Target, an HTH cro/C1-type domain-containing protein from Bacillales: MENMQLAQRIRAFRKLKGFTQQELAEKSGVSLALLGAVERGNRRADEQMLTKIAQCLGISLAELKSDL

Starting antibody Fv: VH: EVQLVESGGGLVQPGGSLRLSCAASGFTFSLFTMNWVRQAPGKGLEWVGEIKNEFFNYTTHYAESVKGRFTISRDDSKNSLYLQMNSLKTEDTAVYYCARQVSRFFVVLGFDNGEDPWGQGTTVTVSS VL: DIVMTQTPLSLSVTPGQPASISCKSSQSVLFSDGDNLLNWVLQKPGQSPQRLIYEATYRLSGVPDRFSGSGSGTDFTLKISRVEAEDVGVYYCMQTLLPSTFGQGTKLEIK

Modelled complex:
């Protein structure tokens, strides 16, 4: 439940900010395969990964994780 | 309260120009793709075009019937959407509505509580 | 352009009875991320349009749960489990895979 909710938020912010998975992966330094798995809820993102993603999206880590 | 209000309609001759406005309030206008939809007298709904948000570089798309003659723009600082109509034809006669993008992602992110604002429409009549 | 074909174009329903409207698209409206970009829009007599359903199955706020959407790809259905007098109007399906297009409309009347 928490993992899927976070996955949905990552995908939603990425789409809102106009990034493809490939673009976000490249800018954040996270592999495309890992980002894809996280967005599908198949892998759990650690704090370091979430920090990189939030920075690239121009939002705070707290905002990315809001309501979790 | 989420609202859209169209204005600027009127009577114009074929070949003329007219600019419509849509004022938005009660939501974060700058995040949403905005649309123009029209309805000719006694006819169904027809999509006119869209303008995307800043993150998509304000990209616009148009129905073939208006491409090259109509231009959609927006001013996010004024929460306003515009439709510039040039080289008007009698078949452009319609009520023009502005409408906001709806997407589950805005609900997930908390920018949208499932509202669907449509304006009341503004009437454009193209006649000699 | 993607052509949206609605059936029937008109229906007359006794209050309390179900109604079903079909919408078929000439091409798939399933977007690459798995969302069906299909909406159902109602226009009541003398009113502006109002969206009932988005992304094929999700109801907008304030839309009664007697309205439900289903389908995927090219075949979509709007169902009203128990038609009420206030449901009178013209129902449009609309796809938003660019360029957006509407169906021709289905007029629902009470008999």
């Amino acid at each position: 439940m928490e993992n899927m909710q976070l996955a949905q938020r990552i995908r939603a912010f990425r789409k809102l900010k106009g990034f493809t998975q490939q673009e976000l992966a490249e800018k954040s330094g996270v592999s495309l395969a890992l980002l894809g798995a996280v967005e599908r809820g198949n892998r759990r993102a650690d704090e370091q990964m979430l920090t990189k993603i939030a920075q690239c999206l121009g939002i705070s880590l707290a905002e990315l994780k809001s309501d979790l | 309260e989420v609202q859209l209000v169209e204005s600027g309609g009127g009577l114009v001759q074929p070949g003329g120009s007219l600019r419509l406005s849509c004022a938005a309030s009660g939501f974060t206008f700058s995040l949403f793709t905005m649309n123009w939809v029209r309805q000719a007298p006694g006819k169904g709904l027809e999509w006119v075009g869209e303008i995307k948000n800043e993150f998509f570089n304000y990209t616009t798309h148009y129905a073939e019937s208006v491409k090259g003659r109509f231009t959609i723009s927006r001013d996010d600082s004024k929460n306003s959407l515009y439709l510039q109509m040039n080289s008007l034809k009698t078949e452009d006669t319609a009520v023009y509505y502005c409408a906001r993008q709806v997407s589950r992602f805005f609900v997930v992110l908390g920018f949208d509580n499932g509202e669907d604002p449509w304006g009341q429409g503004t009437t454009v009549t193209v006649s000699s | 352009d993607i052509v949206m074909t609605q059936t029937p174009l008109s229906l007359s329903v006794t209050p309390g009875q179900p109604a079903s409207i079909s919408c078929k698209s000439s091409q798939s409206v399933l977007f690459s991320d798995g969302d069906n970009l299909l909406n159902w829009v109602l226009q009541k007599p003398g009113q502006s349009p109002q969206r009932l359903i988005y992304e094929a199955t999700y109801r907008l706020s304030g839309v009664p749960d007697r309205f439900s959407g289903s389908g995927s790809g090219t075949d979509f259905t709007l169902k009203i489990s128990r038609v009420e007098a206030e449901d009178v109007g013209v129902y449009y399906c609309m796809q938003t895979l660019l360029p957006s297009t509407f169906g021709q409309g289905t007029k629902l009347e009470i008999k």

The site lay mainly along a target helix running through Q8 to K17, with G18 in the loop that follows. This stretch mixes nonpolar residues (A12, F13, L16) with basic ones (R9, R11, R14, K15, K17). Target residues carry no prefix here, while H: and L: mark the antibody's heavy and light chains, each numbered sequentially.

In the starting design, CDR-H3 lay against the helix through H:F105, H:F106, H:V108, H:L109 and H:F111. H:L31 touched L16, H:F55 and H:F56 covered K17 and G18, and L:D33 formed a salt bridge with K15. All structures and binding effects below were computed, not measured, and may be mistaken.

## Design 1: H:F105->Y

With H:F105->Y in CDR-H3, computed binding went up sharply. The phenylalanine had rested on A12 and K15, and tyrosine kept both while also reaching R11. Its hydroxyl probably suited this charged edge of the site, with the ring still covering nonpolar surface.

The light chain shifted too: L:S32 gained a hydrogen bond to K15, and L:D33 gained a salt bridge with R14 and moved its packing from K15 to R11. H:L109 and H:F111 came away from L16. This design became the parent.

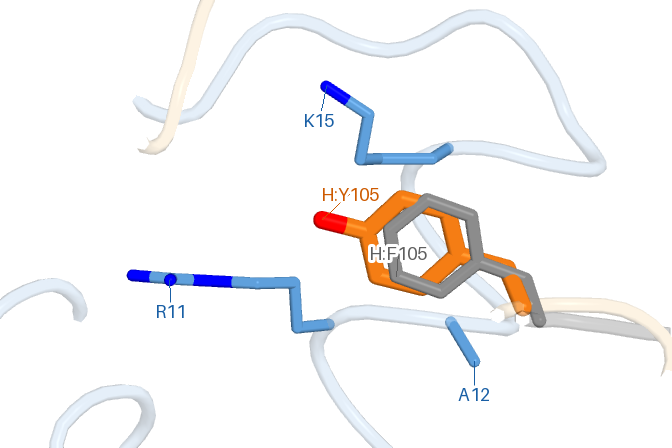
H:F105->Y beside R11, A12 and K15, with the old side chain gray, the new one orange and target residues blue. Dashes in these pictures mark polar contacts in a single prediction; the text goes by what most predictions agree on, which may be fewer bonds.

## Design 2: L:D33->Y

The predicted effect of L:D33->Y in CDR-L1 was strongly negative. In the parent, the aspartate formed salt bridges with R11, R14 and K15, despite lying near the acidic E39. The variant could not be placed on the target with confidence. A bulky neutral ring cannot pair with those positive charges, which was the likely cause.

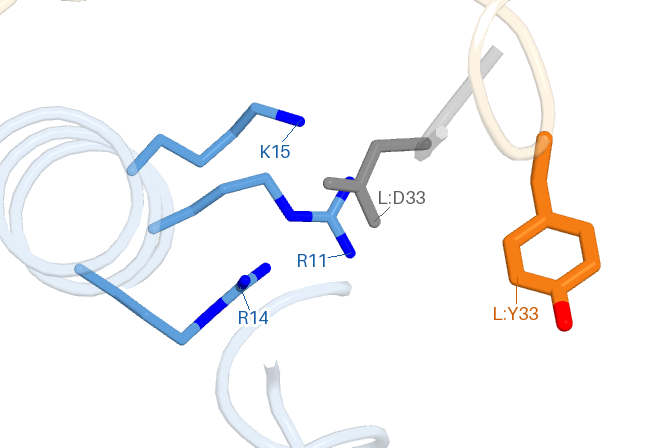
L:D33->Y laid onto the parent's pose, with R11, R14 and K15.

## Design 3: H:V108->Y

H:V108->Y in CDR-H3 was expected to hurt binding badly. Valine had fitted against Q8, R9 and A12, whereas the tyrosine variant had no reliable modelled position. The ring may have been too large for a spot so close to the helix.

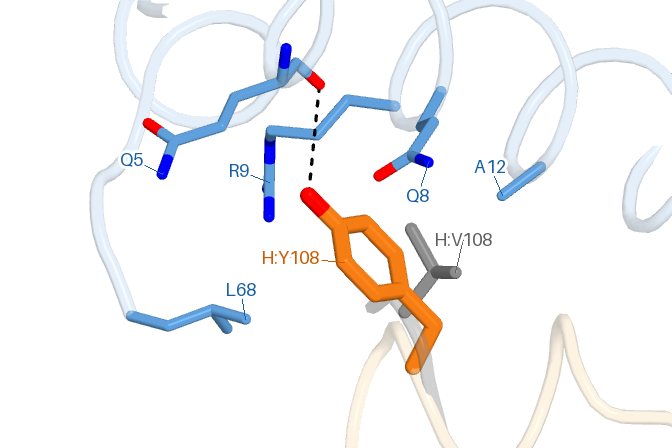
H:V108->Y with Q5, Q8, R9, A12 and L68 of the target.

## Design 4: H:L31->D

H:L31->D in CDR-H1 sent computed binding far down. The leucine had lain against L16, and with aspartate the placement of the antibody became uncertain. A carboxylate next to a hydrocarbon side chain can lose water without gaining a polar partner, a plausible penalty here.

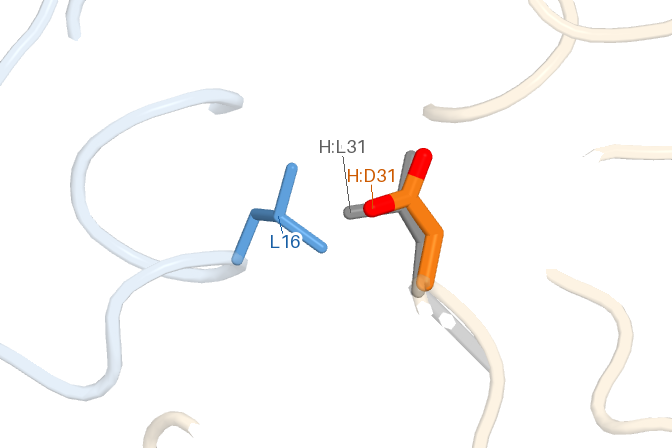
H:L31->D superimposed on the parent's pose, next to L16.

## Design 5: H:Y105->W

For H:Y105->W, the predicted effect was large and negative. Tryptophan touched R11, A12 and K15 just as tyrosine had, so the differences appeared elsewhere. L:S32 lost its hydrogen bond to K15, and L:D33 lost its salt bridge with R14 while moving away from E39. The larger ring seems to have disturbed the neighbouring light-chain contacts.

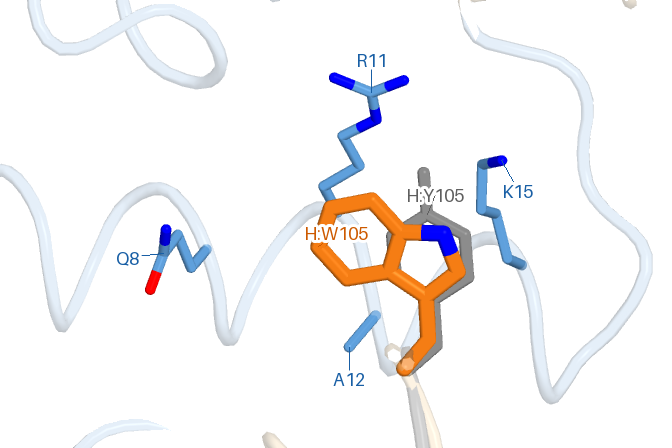
H:Y105->W among Q8, R11, A12 and K15.

## Design 6: H:V108->I + L:F31->D

Together, H:V108->I + L:F31->D were expected to help. In CDR-L1, a phenylalanine that only grazed K15 gave way to an aspartate that formed a salt bridge with it. Isoleucine stayed against Q8 and R9 but lost valine's contact with A12. Elsewhere, H:F111 returned to L16 and L:D33 settled against K15, while the L:S32 hydrogen bond to K15 and the L:D33 salt bridge with R11 disappeared.

The new charge pair was an attractive explanation, but this comparison could not separate the two substitutions. Both were carried into the new parent.

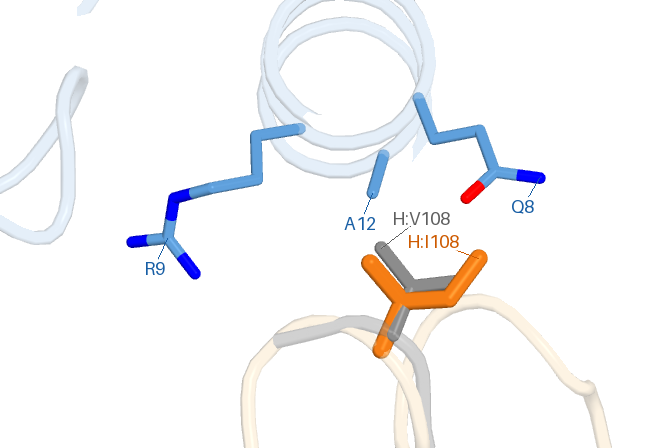
H:V108->I beside Q8, R9 and A12.

## Design 7: H:Y105->F + L:D31->L

Computed binding went down steeply with H:Y105->F + L:D31->L. Without its hydroxyl, the ring kept A12 and K15 but no longer reached R11. The leucine gave up the K15 salt bridge and found no lasting contact in its place. L:D33 also drew away from R14 and E39, and H:L31 from L16. Both substitutions removed polar groups facing the basic patch, so either could have contributed.

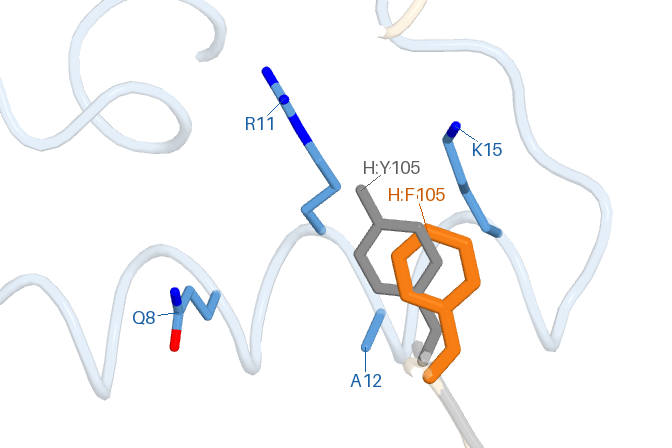
H:Y105->F with Q8, R11, A12 and K15.

## Design 8: L:D31->Q

On its own, L:D31->Q had a negative predicted effect. Glutamine made no consistent contact where aspartate had paired with K15, and L:D33 again lost its salt bridge with R14 and its proximity to E39. Because glutamine is polar but neutral, the result suggested that this position benefited from the negative charge itself, although the extra length may also have mattered.

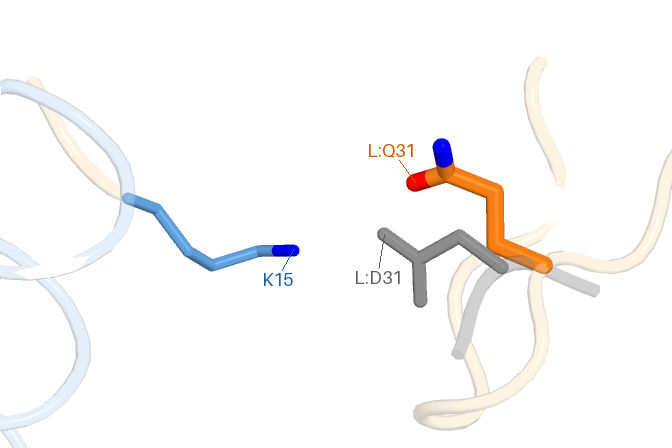
L:D31->Q near K15.

## Design 9: H:F55->D + H:L109->F

The pair H:F55->D + H:L109->F was expected to hurt severely. In the parent, H:F55 of CDR-H2 lay along K17, and H:L109 of CDR-H3 nestled among R9, A12 and F13. No dependable arrangement of the complex emerged for the variant, even though aspartate could in principle pair with lysine. Lost aromatic packing, crowding at the helix, or both may have been responsible.

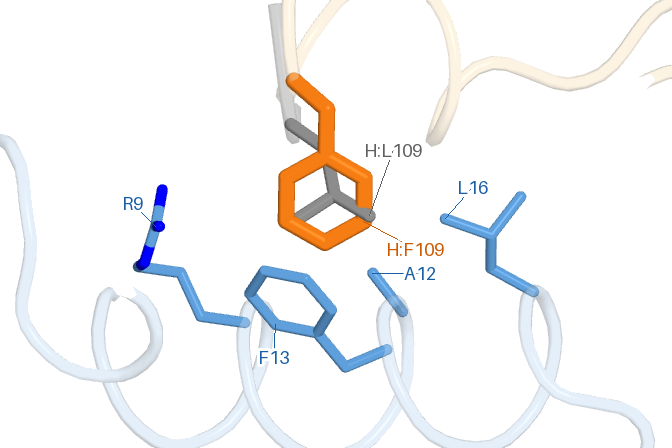
H:L109->F with R9, A12, F13 and L16.

## Design 10: H:G114->L

H:G114->L in CDR-H3 left computed binding essentially unchanged. Neither residue held a contact with the target, which presumably left room for the added side chain. H:F111 slipped off L16 at no evident cost. Design 6 remained the parent.

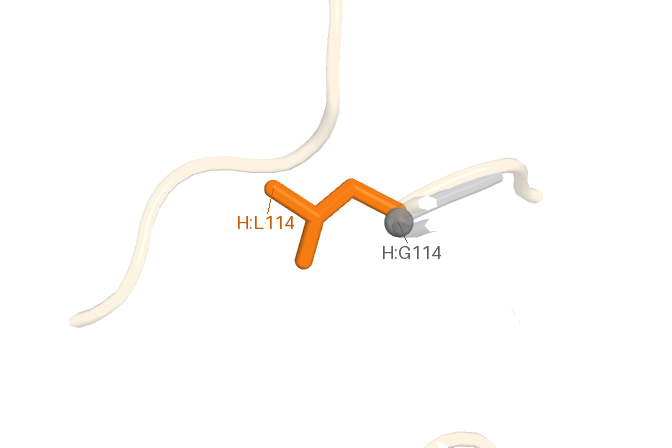
H:G114->L, with no target residue near enough to be drawn.

## Design 11: H:F111->L

The predicted effect of H:F111->L in CDR-H3 was positive. Phenylalanine had pressed against L16, whereas leucine only brushed it, and H:L31 also loosened from L16. These contacts did not explain the gain. A smaller nonpolar side chain may have let the loop sit more comfortably, but that is conjecture. This design became the parent.

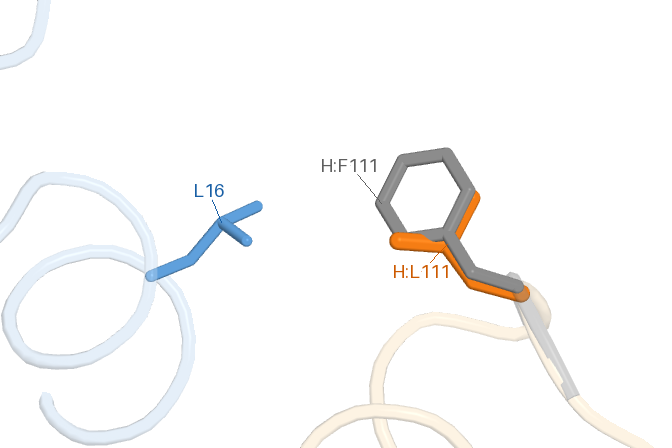
H:F111->L next to L16.

## Design 12: H:F106->I

After H:F106->I in CDR-H3, computed binding went down. The phenylalanine had covered L16, and isoleucine kept no stable contact with the target. Hydrophobic character alone was apparently insufficient, and the shorter, branched side chain probably lacked the reach of the ring.

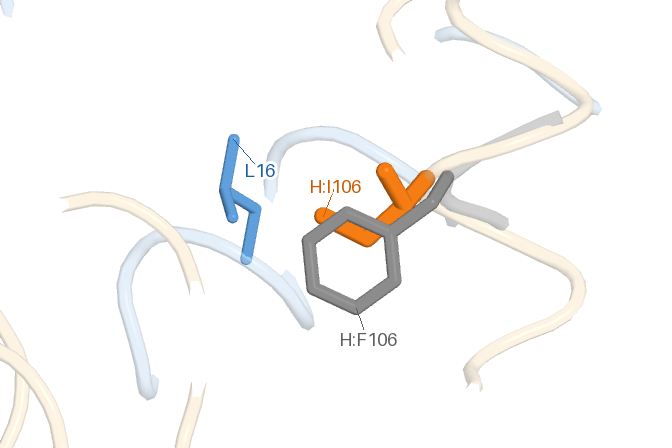
H:F106->I next to L16.

## Design 13: H:F106->L + H:I108->A

H:F106->L + H:I108->A was expected to hurt. Leucine made only glancing contact with L16, and alanine retained Q8 but lost R9. Both substitutions reduced the nonpolar surface laid against the helix. That was consistent with design 12, though the loss could not be divided between the two positions.

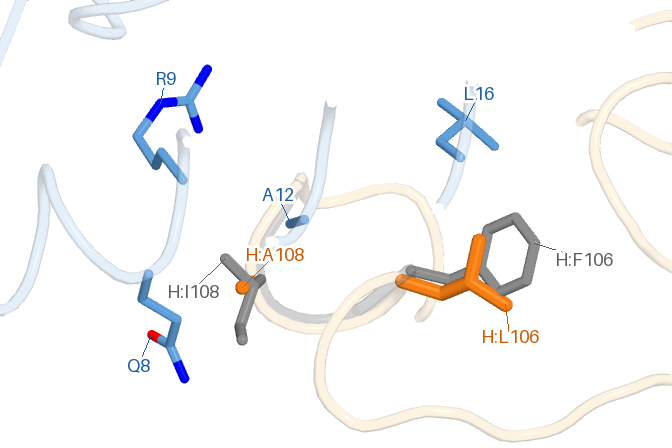
H:F106->L + H:I108->A with Q8, R9, A12 and L16.

## Design 14: H:I108->N

H:I108->N had a strongly negative predicted effect. Isoleucine had sat against Q8 and R9, and asparagine scarcely reached either. Although both target residues end in polar groups, their stems are hydrocarbon, and those probably favored an aliphatic partner over an amide.

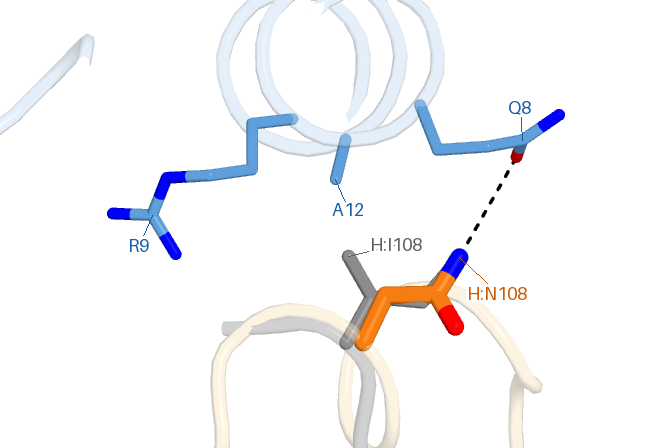
H:I108->N beside Q8, R9 and A12.

## Design 15: H:L31->W

With H:L31->W, the predicted effect was about neutral. Leucine only skimmed L16 in this parent, while tryptophan made fuller contact, and H:Y105 also reached L16. The added packing brought no clear benefit, so the parent was kept. Taken with design 4, this suggested a position that tolerated nonpolar bulk much better than a negative charge.

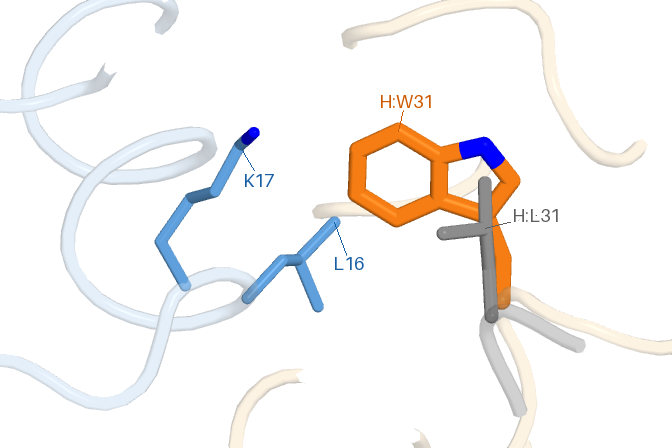
H:L31->W with L16 and K17.

## Design 16: H:F56->R

Computed binding went down when H:F56->R was made in CDR-H2. Both side chains lay against G18, so the contacts alone did not account for the difference. A flat ring may suit the exposed backbone of glycine better, and arginine also brought positive charge toward an already basic site.

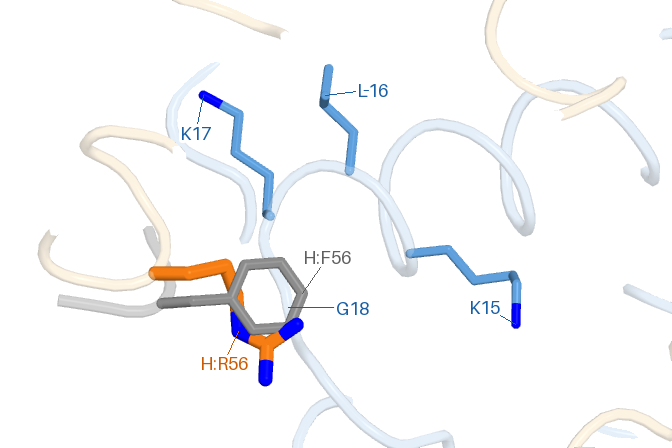
H:F56->R with K15, L16, K17 and G18.

## Design 17: H:N53->D + H:L111->N

H:N53->D + H:L111->N was expected to hurt greatly. H:N53 in CDR-H2 and H:L111 had each lightly touched L16, and neither replacement held a target contact, although H:Y105 gained one with L16. Making the surroundings of this leucine more polar was probably unfavorable, but neither substitution was tested alone. The parent was retained.

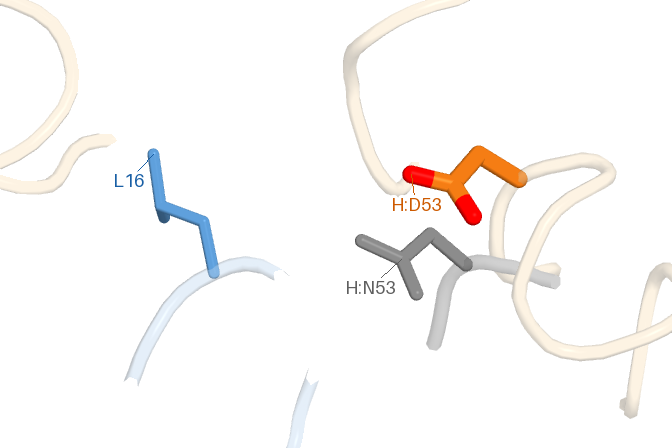
H:N53->D near L16.

## The resulting design

Design 11 was the best overall, with predicted binding far above that of the start and a confidently modelled interface. It carried H:F105->Y + H:V108->I + H:F111->L + L:F31->D.

Its sequences: VH: EVQLVESGGGLVQPGGSLRLSCAASGFTFSLFTMNWVRQAPGKGLEWVGEIKNEFFNYTTHYAESVKGRFTISRDDSKNSLYLQMNSLKTEDTAVYYCARQVSRYFVILGLDNGEDPWGQGTTVTVSS VL: DIVMTQTPLSLSVTPGQPASISCKSSQSVLDSDGDNLLNWVLQKPGQSPQRLIYEATYRLSGVPDRFSGSGSGTDFTLKISRVEAEDVGVYYCMQTLLPSTFGQGTKLEIK

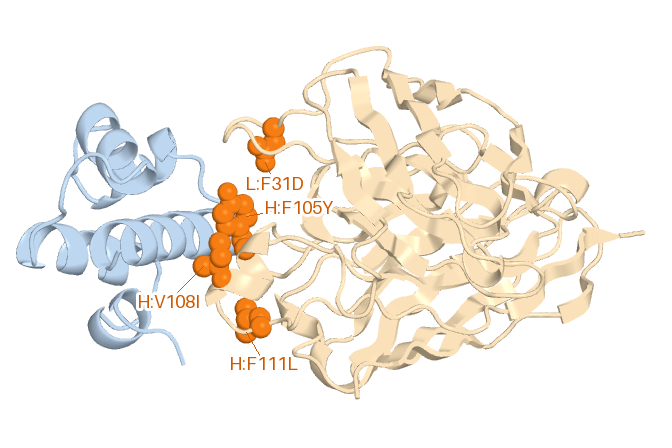
The whole final complex, with the target pale blue, the binder pale orange and side chains that differ from the start as orange spheres.

## What the target wants from a binder

The predictions favored acidic side chains facing the basic patch of R11, R14 and K15. In the final model, L:D31, L:D33 and L:D35 formed salt bridges with K15, and L:D33 also paired with R14. The neutral replacements tried for L:D31 and L:D33 all appeared in poorer designs. Beside them, H:Y105 spanned R11, A12 and K15, and tyrosine was strongly preferred to both phenylalanine and tryptophan.

Along the rest of the site, they favored nonpolar side chains of a fitting size. Against Q8 and R9, H:108 suited a medium, branched aliphatic residue such as isoleucine or valine, while tyrosine and asparagine fared very poorly. H:F106 on L16 and H:F56 on G18 did better than the nonaromatic alternatives tried. H:L109 against R9, A12 and F13 and H:F55 against K17 also looked worth keeping, though they were only changed together. At the margin of L16, H:111 did better as leucine than as phenylalanine.

The changes to avoid, according to these predictions, were removing the CDR-L1 carboxylates, placing charged or more polar groups around L16, and putting arginine at H:56. Extra bulk at H:31 or H:114 was tolerated but brought no computed gain.